# Substitutions in a nanobody against RuvC

The target is RuvC, the bacterial endonuclease that resolves Holliday junctions.

Target sequence: MTAPAELVLGIDPGTARTGYGLVQHTASGGLRMVAYGVIETEAGQPMGERLLRLESELEALLAEHRPAGAGVERLYFDRNVSSALTVGQARGVVLLMLARHAIPMTEYTPREVKQAVVGYGGADKKQMQAMVRLLLEMDHEPRPDDAADALAIAICHAHASRTRQRLQEAG

Starting nanobody: QVQLQESGGGLVQPGGSLRLSCAASGSDIRILNVGWYRQPPGKQREWVATIGSSDNTQYADSVKGRFAISRDNAKNTVYLQMNDLKPEDTAVYYCNAPLFKSGSWGQGTQVTVSS

Co-folded model of the target and the binder:
Amino acid sequence: MTAPAELVLGIDPGTARTGYGLVQHTASGGLRMVAYGVIETEAGQPMGERLLRLESELEALLAEHRPAGAGVERLYFDRNVSSALTVGQARGVVLLMLARHAIPMTEYTPREVKQAVVGYGGADKKQMQAMVRLLLEMDHEPRPDDAADALAIAICHAHASRTRQRLQEAG
Amino acid sequence: QVQLQESGGGLVQPGGSLRLSCAASGSDIRILNVGWYRQPPGKQREWVATIGSSDNTQYADSVKGRFAISRDNAKNTVYLQMNDLKPEDTAVYYCNAPLFKSGSWGQGTQVTVSS
């Protein structure tokens, strides 16, 4: 294999808080955390200003790291309607920015992320955070929850993209 | 091409102990993270414990302090030592490496805890 370790991005969109996580494969076949955090906006600002803040921070992130692909959490049906609408606005910015940078993206349900990270789709938040810490060999569980969720999405996508790459190389 | 085979299940009384084995075969594998899972009768499969490549471990709350996961590199095997077993631990137990190979479960090994 001549390609370097693949860097992938996980994003958990939200207007007040958008979580992000960057992971890459190691030579041994495991995963390494490269960066993670939360993009925050102030609830008192007009929504357009908040979305501009999100766009600006995402631009810096994508320009610096240039991930080869991204995982984004799919909107979950059980959410409160007003929460779903505001998440949708943040999500639109995320999708736009990924497209602008020509970064391919895949959407994952919460069940798919849990299946990839813990090994079954019924995992709770505590189990997810413990497994993110274990899989990325972190000294402590990632904080805040939005960043931990984004790292989980990144782990899920890294696994899915490695499987896809292996199938293409075999075929 | 890694295959994982579970063994060591059986019938035990409450308070008893069992050790389950997850034997790996395949020449090129790095079993980075091996987890144990269980499916109680009539319920969905649930996570039990995981050992990572650095021998770091994580346990479900329901088994902390009673179960211990370990690795024996010489035998290419991961063990789940189950102590102080309870009727609620009755299940088919599976091992799997979800990040390395997912979507395929073995036959499992039955653990039955009854008086």
């Amino acid at each position: 294999m001549t390609a370097p370790a693949e860097l992938v991005l996980g994003i958990d969109p939200g207007t007040a808080r958008t979580g992000y996580g960057l992971v890459q494969h190691t030579a041994s076949g495991g995963l390494r955390m490269v960066a993670y955090g939360v993009i925050e906006t102030e609830a008192g600002q007009p929504m357009g200003e908040r979305l501009l803040r999100l766009e600006s921070e995402l631009e810096a992130l994508l320009a610096e790291h240039r991930p080869a692909g991204a995982g984004v959490e799919r909107l979950y049906f059980d959410r409160n309607v007003s929460s779903a609408l505001t998440v949708g606005q943040a999500r639109g910015v995320v999708l736009l920015m990924l497209a602008r940078h020509a970064i391919p993206m895949t959407e994952y349900t919460p069940r798919e992320v849990k299946q990839a990270v813990v090994g079954y789709g019924g995992a709770d938040k505590k189990q997810m955070q413990a497994m993110v810490r274990l899989l990325l060999e972190m000294d402590h569980e990632p904080r805040p929850d939005d960043a931990a969720d984004a790292l989980a999405i990144a782990i899920c996508h890294a696994h899915a993209s490695r499987t896809r790459q292996r199938l293409q190389e075999a075929g | 091409q890694v295959q994982l085979q579970e063994s060591g299940g059986g019938l035990v009384q409450p308070g008893g102990s069992l050790r389950l084995s997850c034997a790996a075969s395949g020449s090129d594998i790095r079993i980075l993270n091996v987890g144990w899972y269980r499916q109680p009768p009539g319920k969905q499969r649930e996570w039990v414990a995981t050992i990572g490549s650095s021998d770091n471990t994580q346990y479900a709350d329901s088994v902390k302090g009673r179960f211990a996961i370990s690795r024996d590199n010489a035998k290419n095997t991961v063990y789940l030592q189950m102590n102080d077993l309870k009727p609620e631990d009755t299940a088919v137990y599976y091992c799997n490496a979800p990040l390395f190979k997912s979507g395929s479960w073995g036959q499992g090994t039955q653990v039955t805890v009854s008086s």

The site is largely helical, including target Val118, Met131, Leu134, Leu135 and His159, with loops supplying Tyr120 and Glu137. Numbering is sequential along each chain, rather than by an antibody scheme.

Nothing here is measured: all structures and binding effects are computed. Each round alters the reference, meaning the best design so far. Substituted residues belong to the nanobody, and their contact partners to the target.

## Round 1: asparagine 33 to proline, glutamine 58 to leucine

Q: What do these CDR1 and CDR2 substitutions do?

A: The modelled interaction gets stronger, making this the reference. Pro33 keeps the contact with target Leu135. Leu58 still meets Ala130 but trades Leu134 for Met131. Nonpolar side chains plausibly suit this greasy helix, though neither is tested alone.

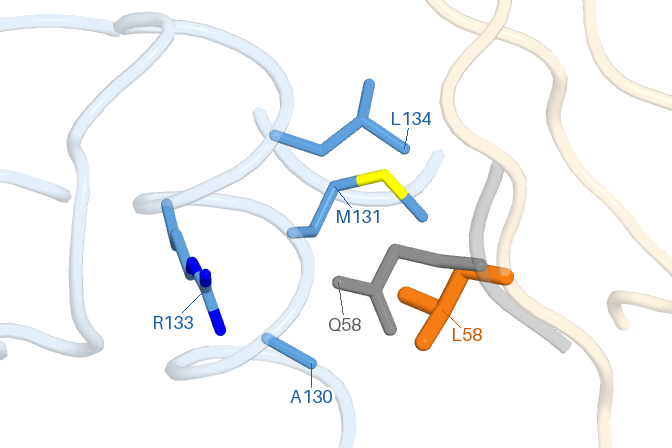
Glutamine 58 to leucine beside Ala130, Met131 and Leu134, with the old side chain gray, the new orange and target residues blue. Here and below, any dashes link polar atoms that lie close in one sampled model; only those that persist from model to model count as bonds in the text.

## Round 2: isoleucine 31 to arginine, leucine 58 to serine

Q: How does a more polar CDR1 and CDR2 fare?

A: It scores far below the reference, with no reliable pose. Ile31 had rested against target Ser28, and Leu58 against Ala130 and Met131. Serine may cover that helix poorly, but arginine could also be responsible.

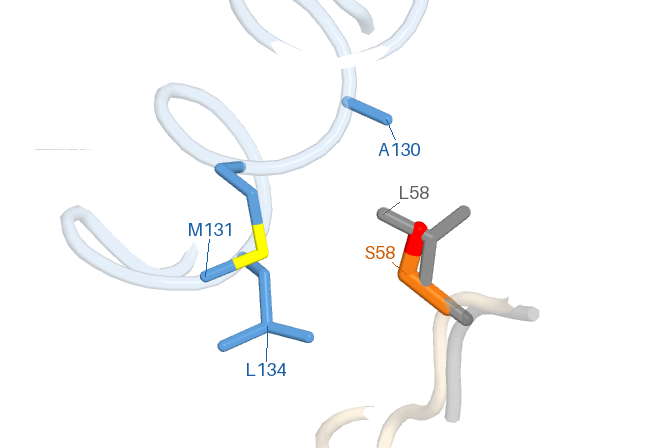
Leucine 58 to serine near target Ala130, Met131 and Leu134.

## Round 3: isoleucine 31 to histidine, serine 53 to asparagine

Q: What follows from this CDR1 and CDR2 pairing?

A: Computed binding goes up, and both substitutions are kept. His31 loses the Ser28 contact, while Asn53 grazes Gly30 as well as the Glu137 that serine brushed. These faint contacts do not explain the gain.

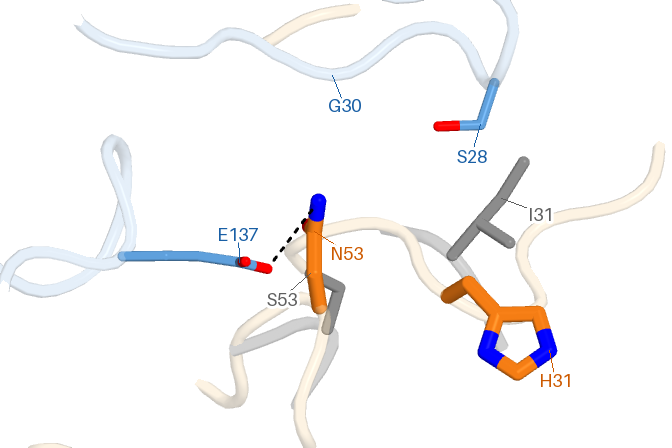
Isoleucine 31 to histidine and serine 53 to asparagine, with target Ser28, Gly30 and Glu137.

## Round 4: glycine 52 to isoleucine, leucine 99 to asparagine

Q: How does the design respond in CDR2 and CDR3?

A: With a large predicted loss, so the reference stays. Gly52 had skimmed target Leu134, and Leu99 had leaned on target Leu31. The variant's placement is too uncertain to show a cause.

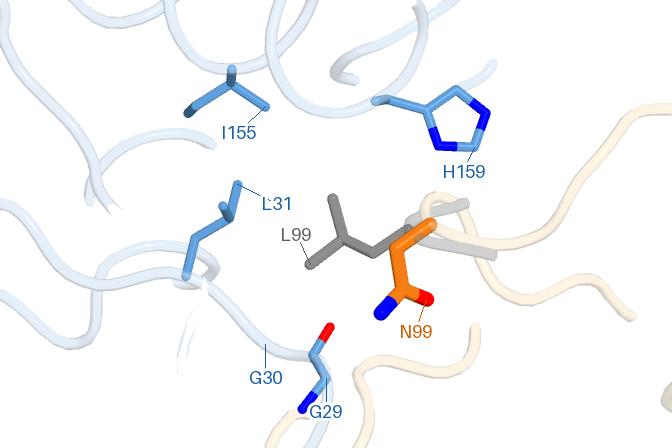
Leucine 99 to asparagine, overlaid on the earlier pose near target Leu31, Ile155 and His159.

## Round 5: serine 54 to arginine, leucine 99 to glutamate, serine 102 to proline

Q: What do new charges in CDR2 and CDR3, plus a proline, bring?

A: Computed binding is essentially unchanged, and nothing is kept. Arg54 touches Glu137 without serine's hydrogen bond, and Pro102 loses a bond to His159. Glu99 leaves target Leu31 for His159 and a backbone hydrogen bond with Arg166, perhaps compensating.

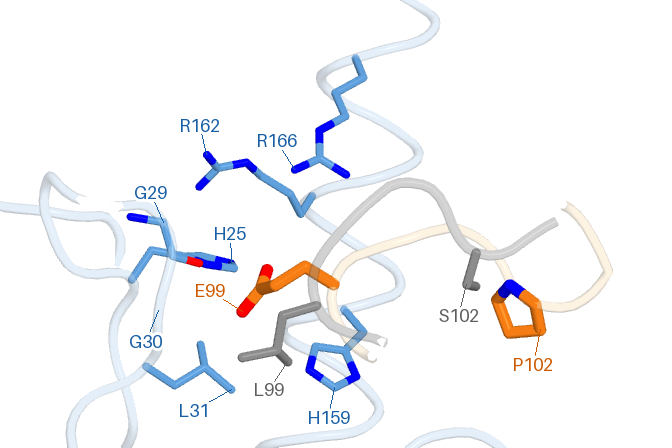
Leucine 99 to glutamate and serine 102 to proline, with target Leu31, His159 and Arg166.

## Round 6: asparagine 56 to phenylalanine, phenylalanine 100 to leucine

Q: What if CDR2 gains a ring and CDR3 loses one?

A: The variant is predicted to bind far worse and is dropped. Asn56 had only brushed Leu134, and Phe100 had grazed His159 and Arg166. No trustworthy pose emerges, and such light contacts explain little.

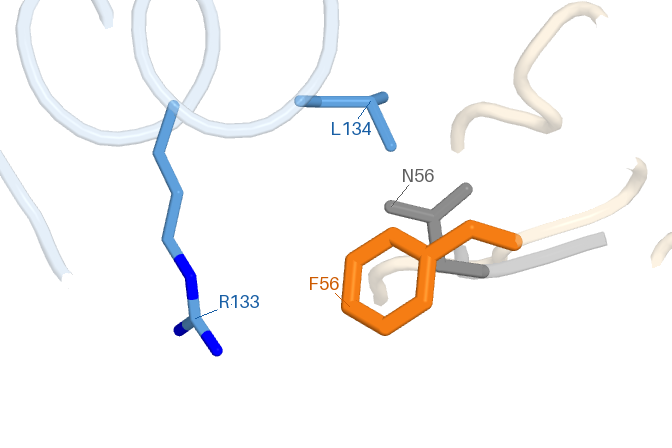
Asparagine 56 to phenylalanine beside target Arg133 and Leu134.

## Round 7: leucine 32 to methionine, serine 54 to glycine

Q: How do more flexible residues in CDR1 and CDR2 score?

A: Far below the reference, without a dependable pose. Leu32 had lain against target Gly29, and Ser54 had hydrogen-bonded to Glu137. Losing the hydroxyl may contribute, although round 5 lost that bond without net cost.

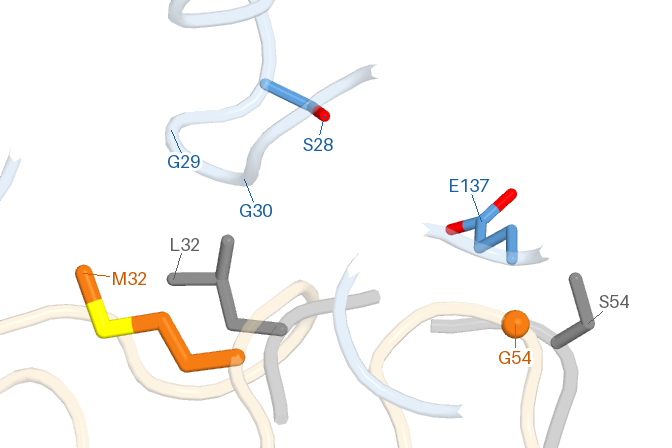
Leucine 32 to methionine and serine 54 to glycine, with target Gly29 and Glu137.

## Round 8: proline 33 to glycine, serine 102 to histidine

Q: Where do these CDR1 and CDR3 substitutions lead?

A: Computed binding goes down sharply, and the reference stands. The model cannot place the variant with confidence. Glycine removes the ring that met Leu135, and histidine replaces a hydroxyl bonded to His159; either might matter.

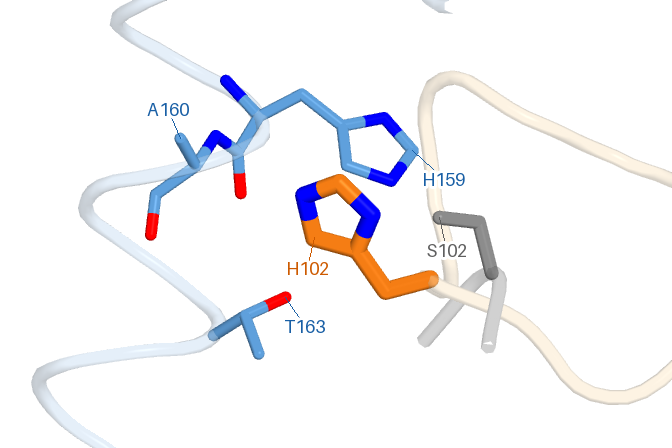
Serine 102 to histidine near target His159, Ala160 and Thr163.

## Round 9: histidine 31 to isoleucine, proline 98 to isoleucine, leucine 99 to asparagine

Q: What comes of reverting CDR1's position 31 while altering CDR3?

A: A predicted gain, and a new reference. Ile98 covers Val118 and Gly119, where proline had made a backbone hydrogen bond to His159. Asn99 leaves target Leu31 and, like Ile31, makes only glancing contacts. The unchanged Phe100 now nestles among Tyr108, Glu112, Cys156, His159 and Ala160, suggesting that CDR3 has reseated.

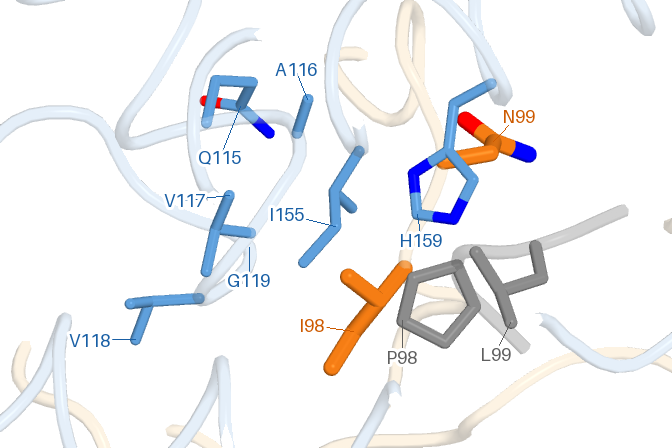
Proline 98 to isoleucine and leucine 99 to asparagine, with target Val118, Gly119 and His159.

## Round 10: serine 54 to threonine, glycine 103 to asparagine

Q: What do slightly larger residues in CDR2 and CDR3 do?

A: The modelled interaction gets weaker, so both are discarded. Thr54 touches Glu137 but loses the hydrogen bond, perhaps because its methyl turns the hydroxyl away. Position 103 makes no lasting contact either way.

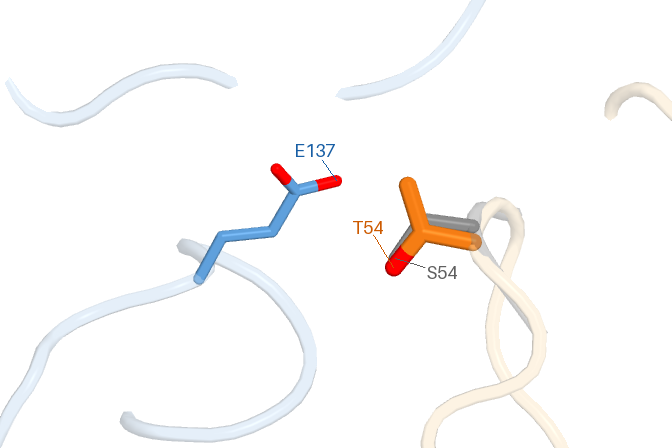
Serine 54 to threonine beside target Glu137.

## Round 11: glycine 52 to histidine, serine 54 to alanine, phenylalanine 100 to isoleucine

Q: How does this CDR2 and CDR3 trio compare?

A: It scores far below the reference. His52 adds contacts, including a hydrogen bond to Leu135's backbone, but Ala54 cannot bond to Glu137, and Ile100 retains only Tyr108. Emptying the ring's pocket probably contributes.

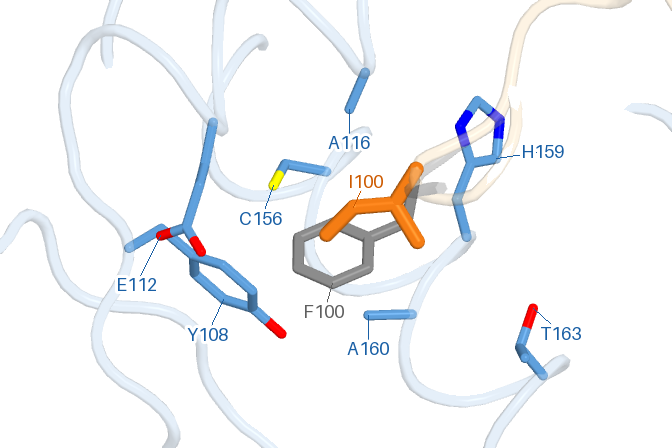
Phenylalanine 100 to isoleucine among target Tyr108, Cys156, His159 and Ala160.

## Round 12: isoleucine 98 to aspartate, phenylalanine 100 to tyrosine

Q: What happens when CDR3 becomes more polar?

A: It is predicted to bind worse, and the reference holds. Asp98 forms a salt bridge with Arg166 but abandons Val118 and Gly119. Tyr100 gains Ala116 while losing Tyr108 and Glu112. The charge pair apparently cannot repay the lost packing.

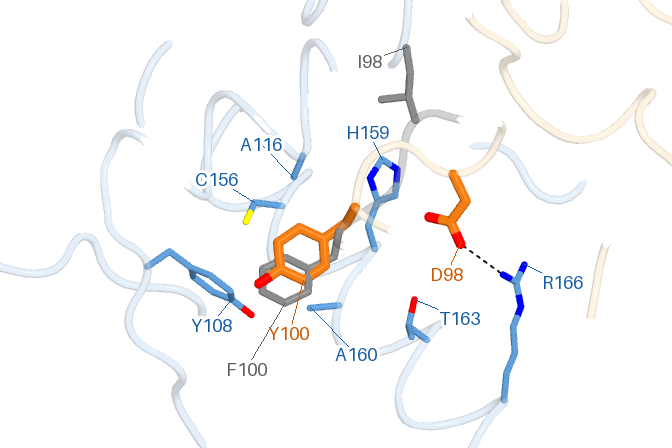
Isoleucine 98 to aspartate and phenylalanine 100 to tyrosine, with target Tyr108, His159 and Arg166.

## Round 13: asparagine 53 to lysine, phenylalanine 100 to leucine, glycine 103 to arginine

Q: What do positive charges in CDR2 and CDR3, plus a leucine, bring?

A: A large predicted loss, so none is kept. Lys53 pairs with Glu137, which asparagine did not, but neither Leu100 nor Arg103 holds any contact. The flat ring again seems hard to replace.

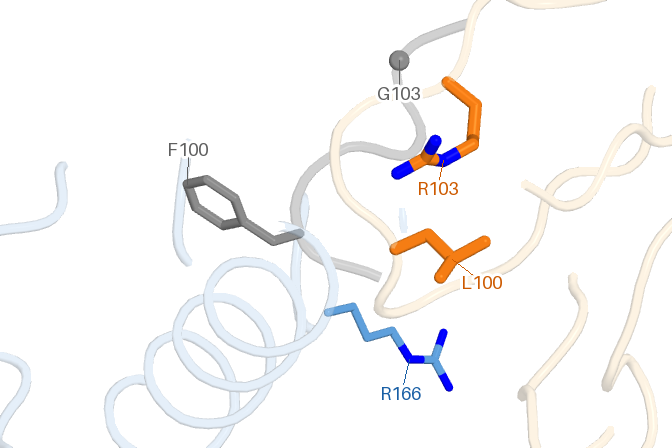
Phenylalanine 100 to leucine and glycine 103 to arginine near target Arg166, with the old binder overlaid on the new pose.

## Round 14: glycine 52 to valine, serine 102 to threonine

Q: How do branched residues in CDR2 and CDR3 fare?

A: They score level with the reference, which stays. Val52 sits more firmly on Leu134, but binder Asn56 loses its bond to that residue's backbone, a possible trade-off. Thr102, like serine, just reaches Gln115.

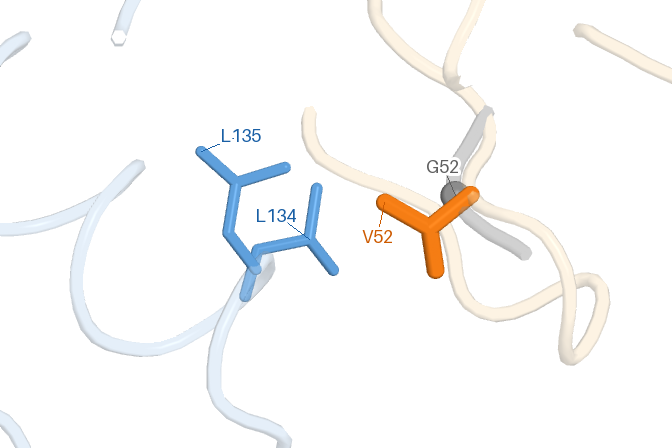
Glycine 52 to valine beside target Leu134 and Leu135.

## Round 15: glycine 52 to isoleucine, aspartate 55 to glycine

Q: What results from this pair within CDR2?

A: Computed binding goes up, and this becomes the reference. Ile52 spans Leu134 and Glu137, and binder Asn53 bonds to Ser28's backbone, though Asn56 loses its bond. Position 55 has no steady contact, but glycine may help the loop adjust. Both substitutions from round 4 are now present, so their effect evidently depends on context.

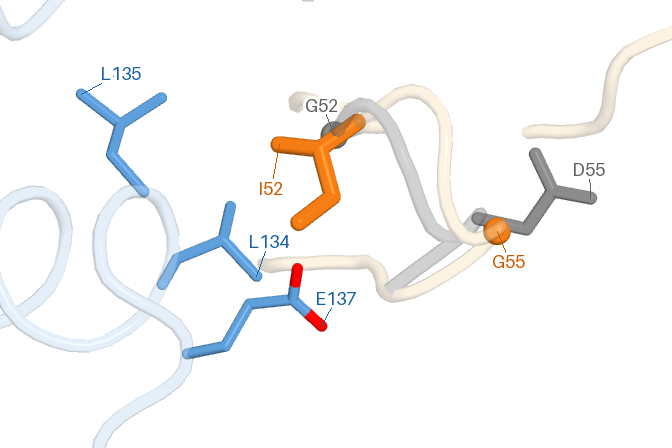
Glycine 52 to isoleucine and aspartate 55 to glycine, with target Leu134, Leu135 and Glu137.

## Round 16: aspartate 28 to tryptophan, asparagine 99 to leucine

Q: What do hydrophobic residues in CDR1 and CDR3 change?

A: Predicted binding barely moves, and neither is kept. Trp28 reaches Arg166, Leu167 and Ala170, where aspartate held nothing, and Leu99 exchanges faint contacts for Thr163. Extra contact need not mean a gain.

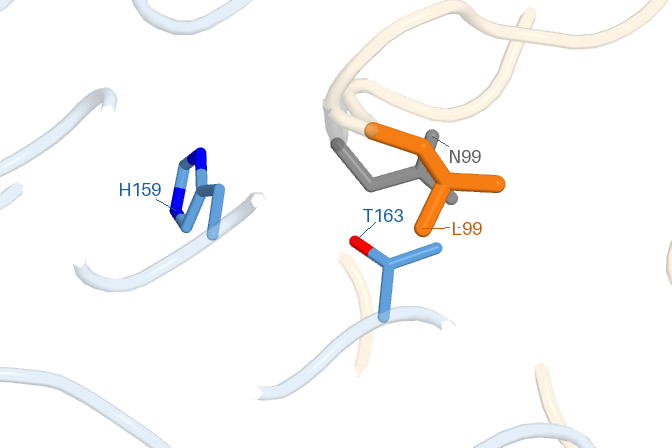
Asparagine 99 to leucine near target His159 and Thr163.

## Round 17: threonine 50 to tyrosine, leucine 58 to phenylalanine

Q: How do two aromatic rings in CDR2 score?

A: Far below the reference, with no credible pose. Thr50 and Leu58 had together covered Ala130, Met131 and Leu134, and the rings may crowd that helix.

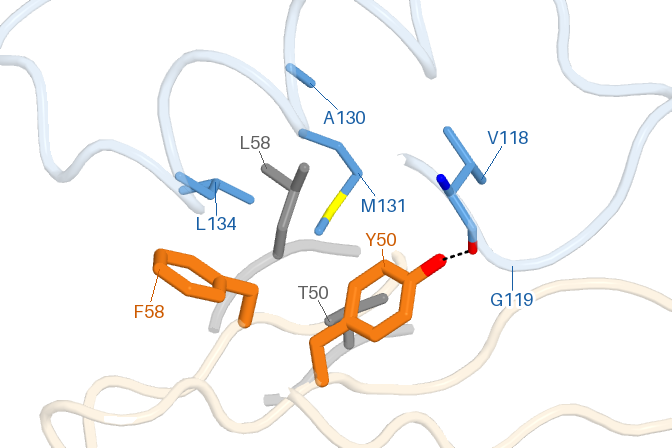
Threonine 50 to tyrosine and leucine 58 to phenylalanine, with target Ala130, Met131 and Leu134.

## What this target wants

The best design comes from round 15. It is predicted to bind far better than the start, with a confidently modelled interface, and carries Pro33, Ile52, Asn53, Gly55, Leu58, Ile98 and Asn99.

Final nanobody: QVQLQESGGGLVQPGGSLRLSCAASGSDIRILPVGWYRQPPGKQREWVATIINSGNTLYADSVKGRFAISRDNAKNTVYLQMNDLKPEDTAVYYCNAINFKSGSWGQGTQVTVSS

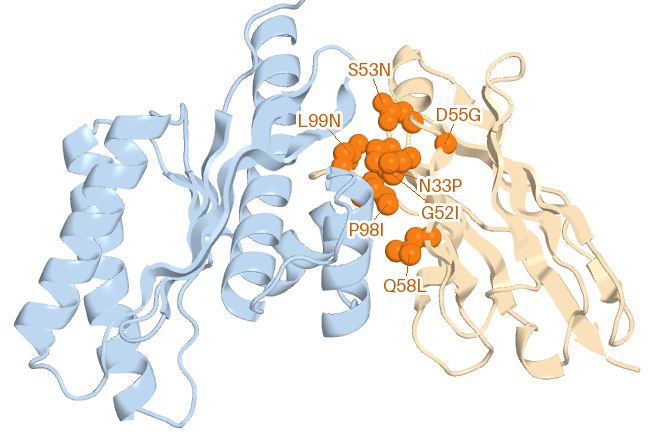
The final complex, target pale blue and binder pale orange, with side chains that differ from the start as orange spheres.

The predictions favor modestly sized, mostly nonpolar side chains along the target helix from Ala130 to Leu135: binder Pro33, Thr50, Ile52 and Leu58. In CDR3 they favor hydrophobic Ile98 over target Val118 and Gly119, and Phe100's ring between target Tyr108 and His159.

Small polar residues complete the interface, with binder Asn53 bonding to Ser28, Ser54 to Glu137 and Ser102 to Gln115. The untouched framework contributes Trp47 against target Tyr120 and Met131, Tyr37 bonded to Val118's backbone, and Asp61 paired with Lys126.

Although substitutions always come in groups, the predictions argue against replacing Phe100, putting rings at both 50 and 58, or giving up packing for a salt bridge.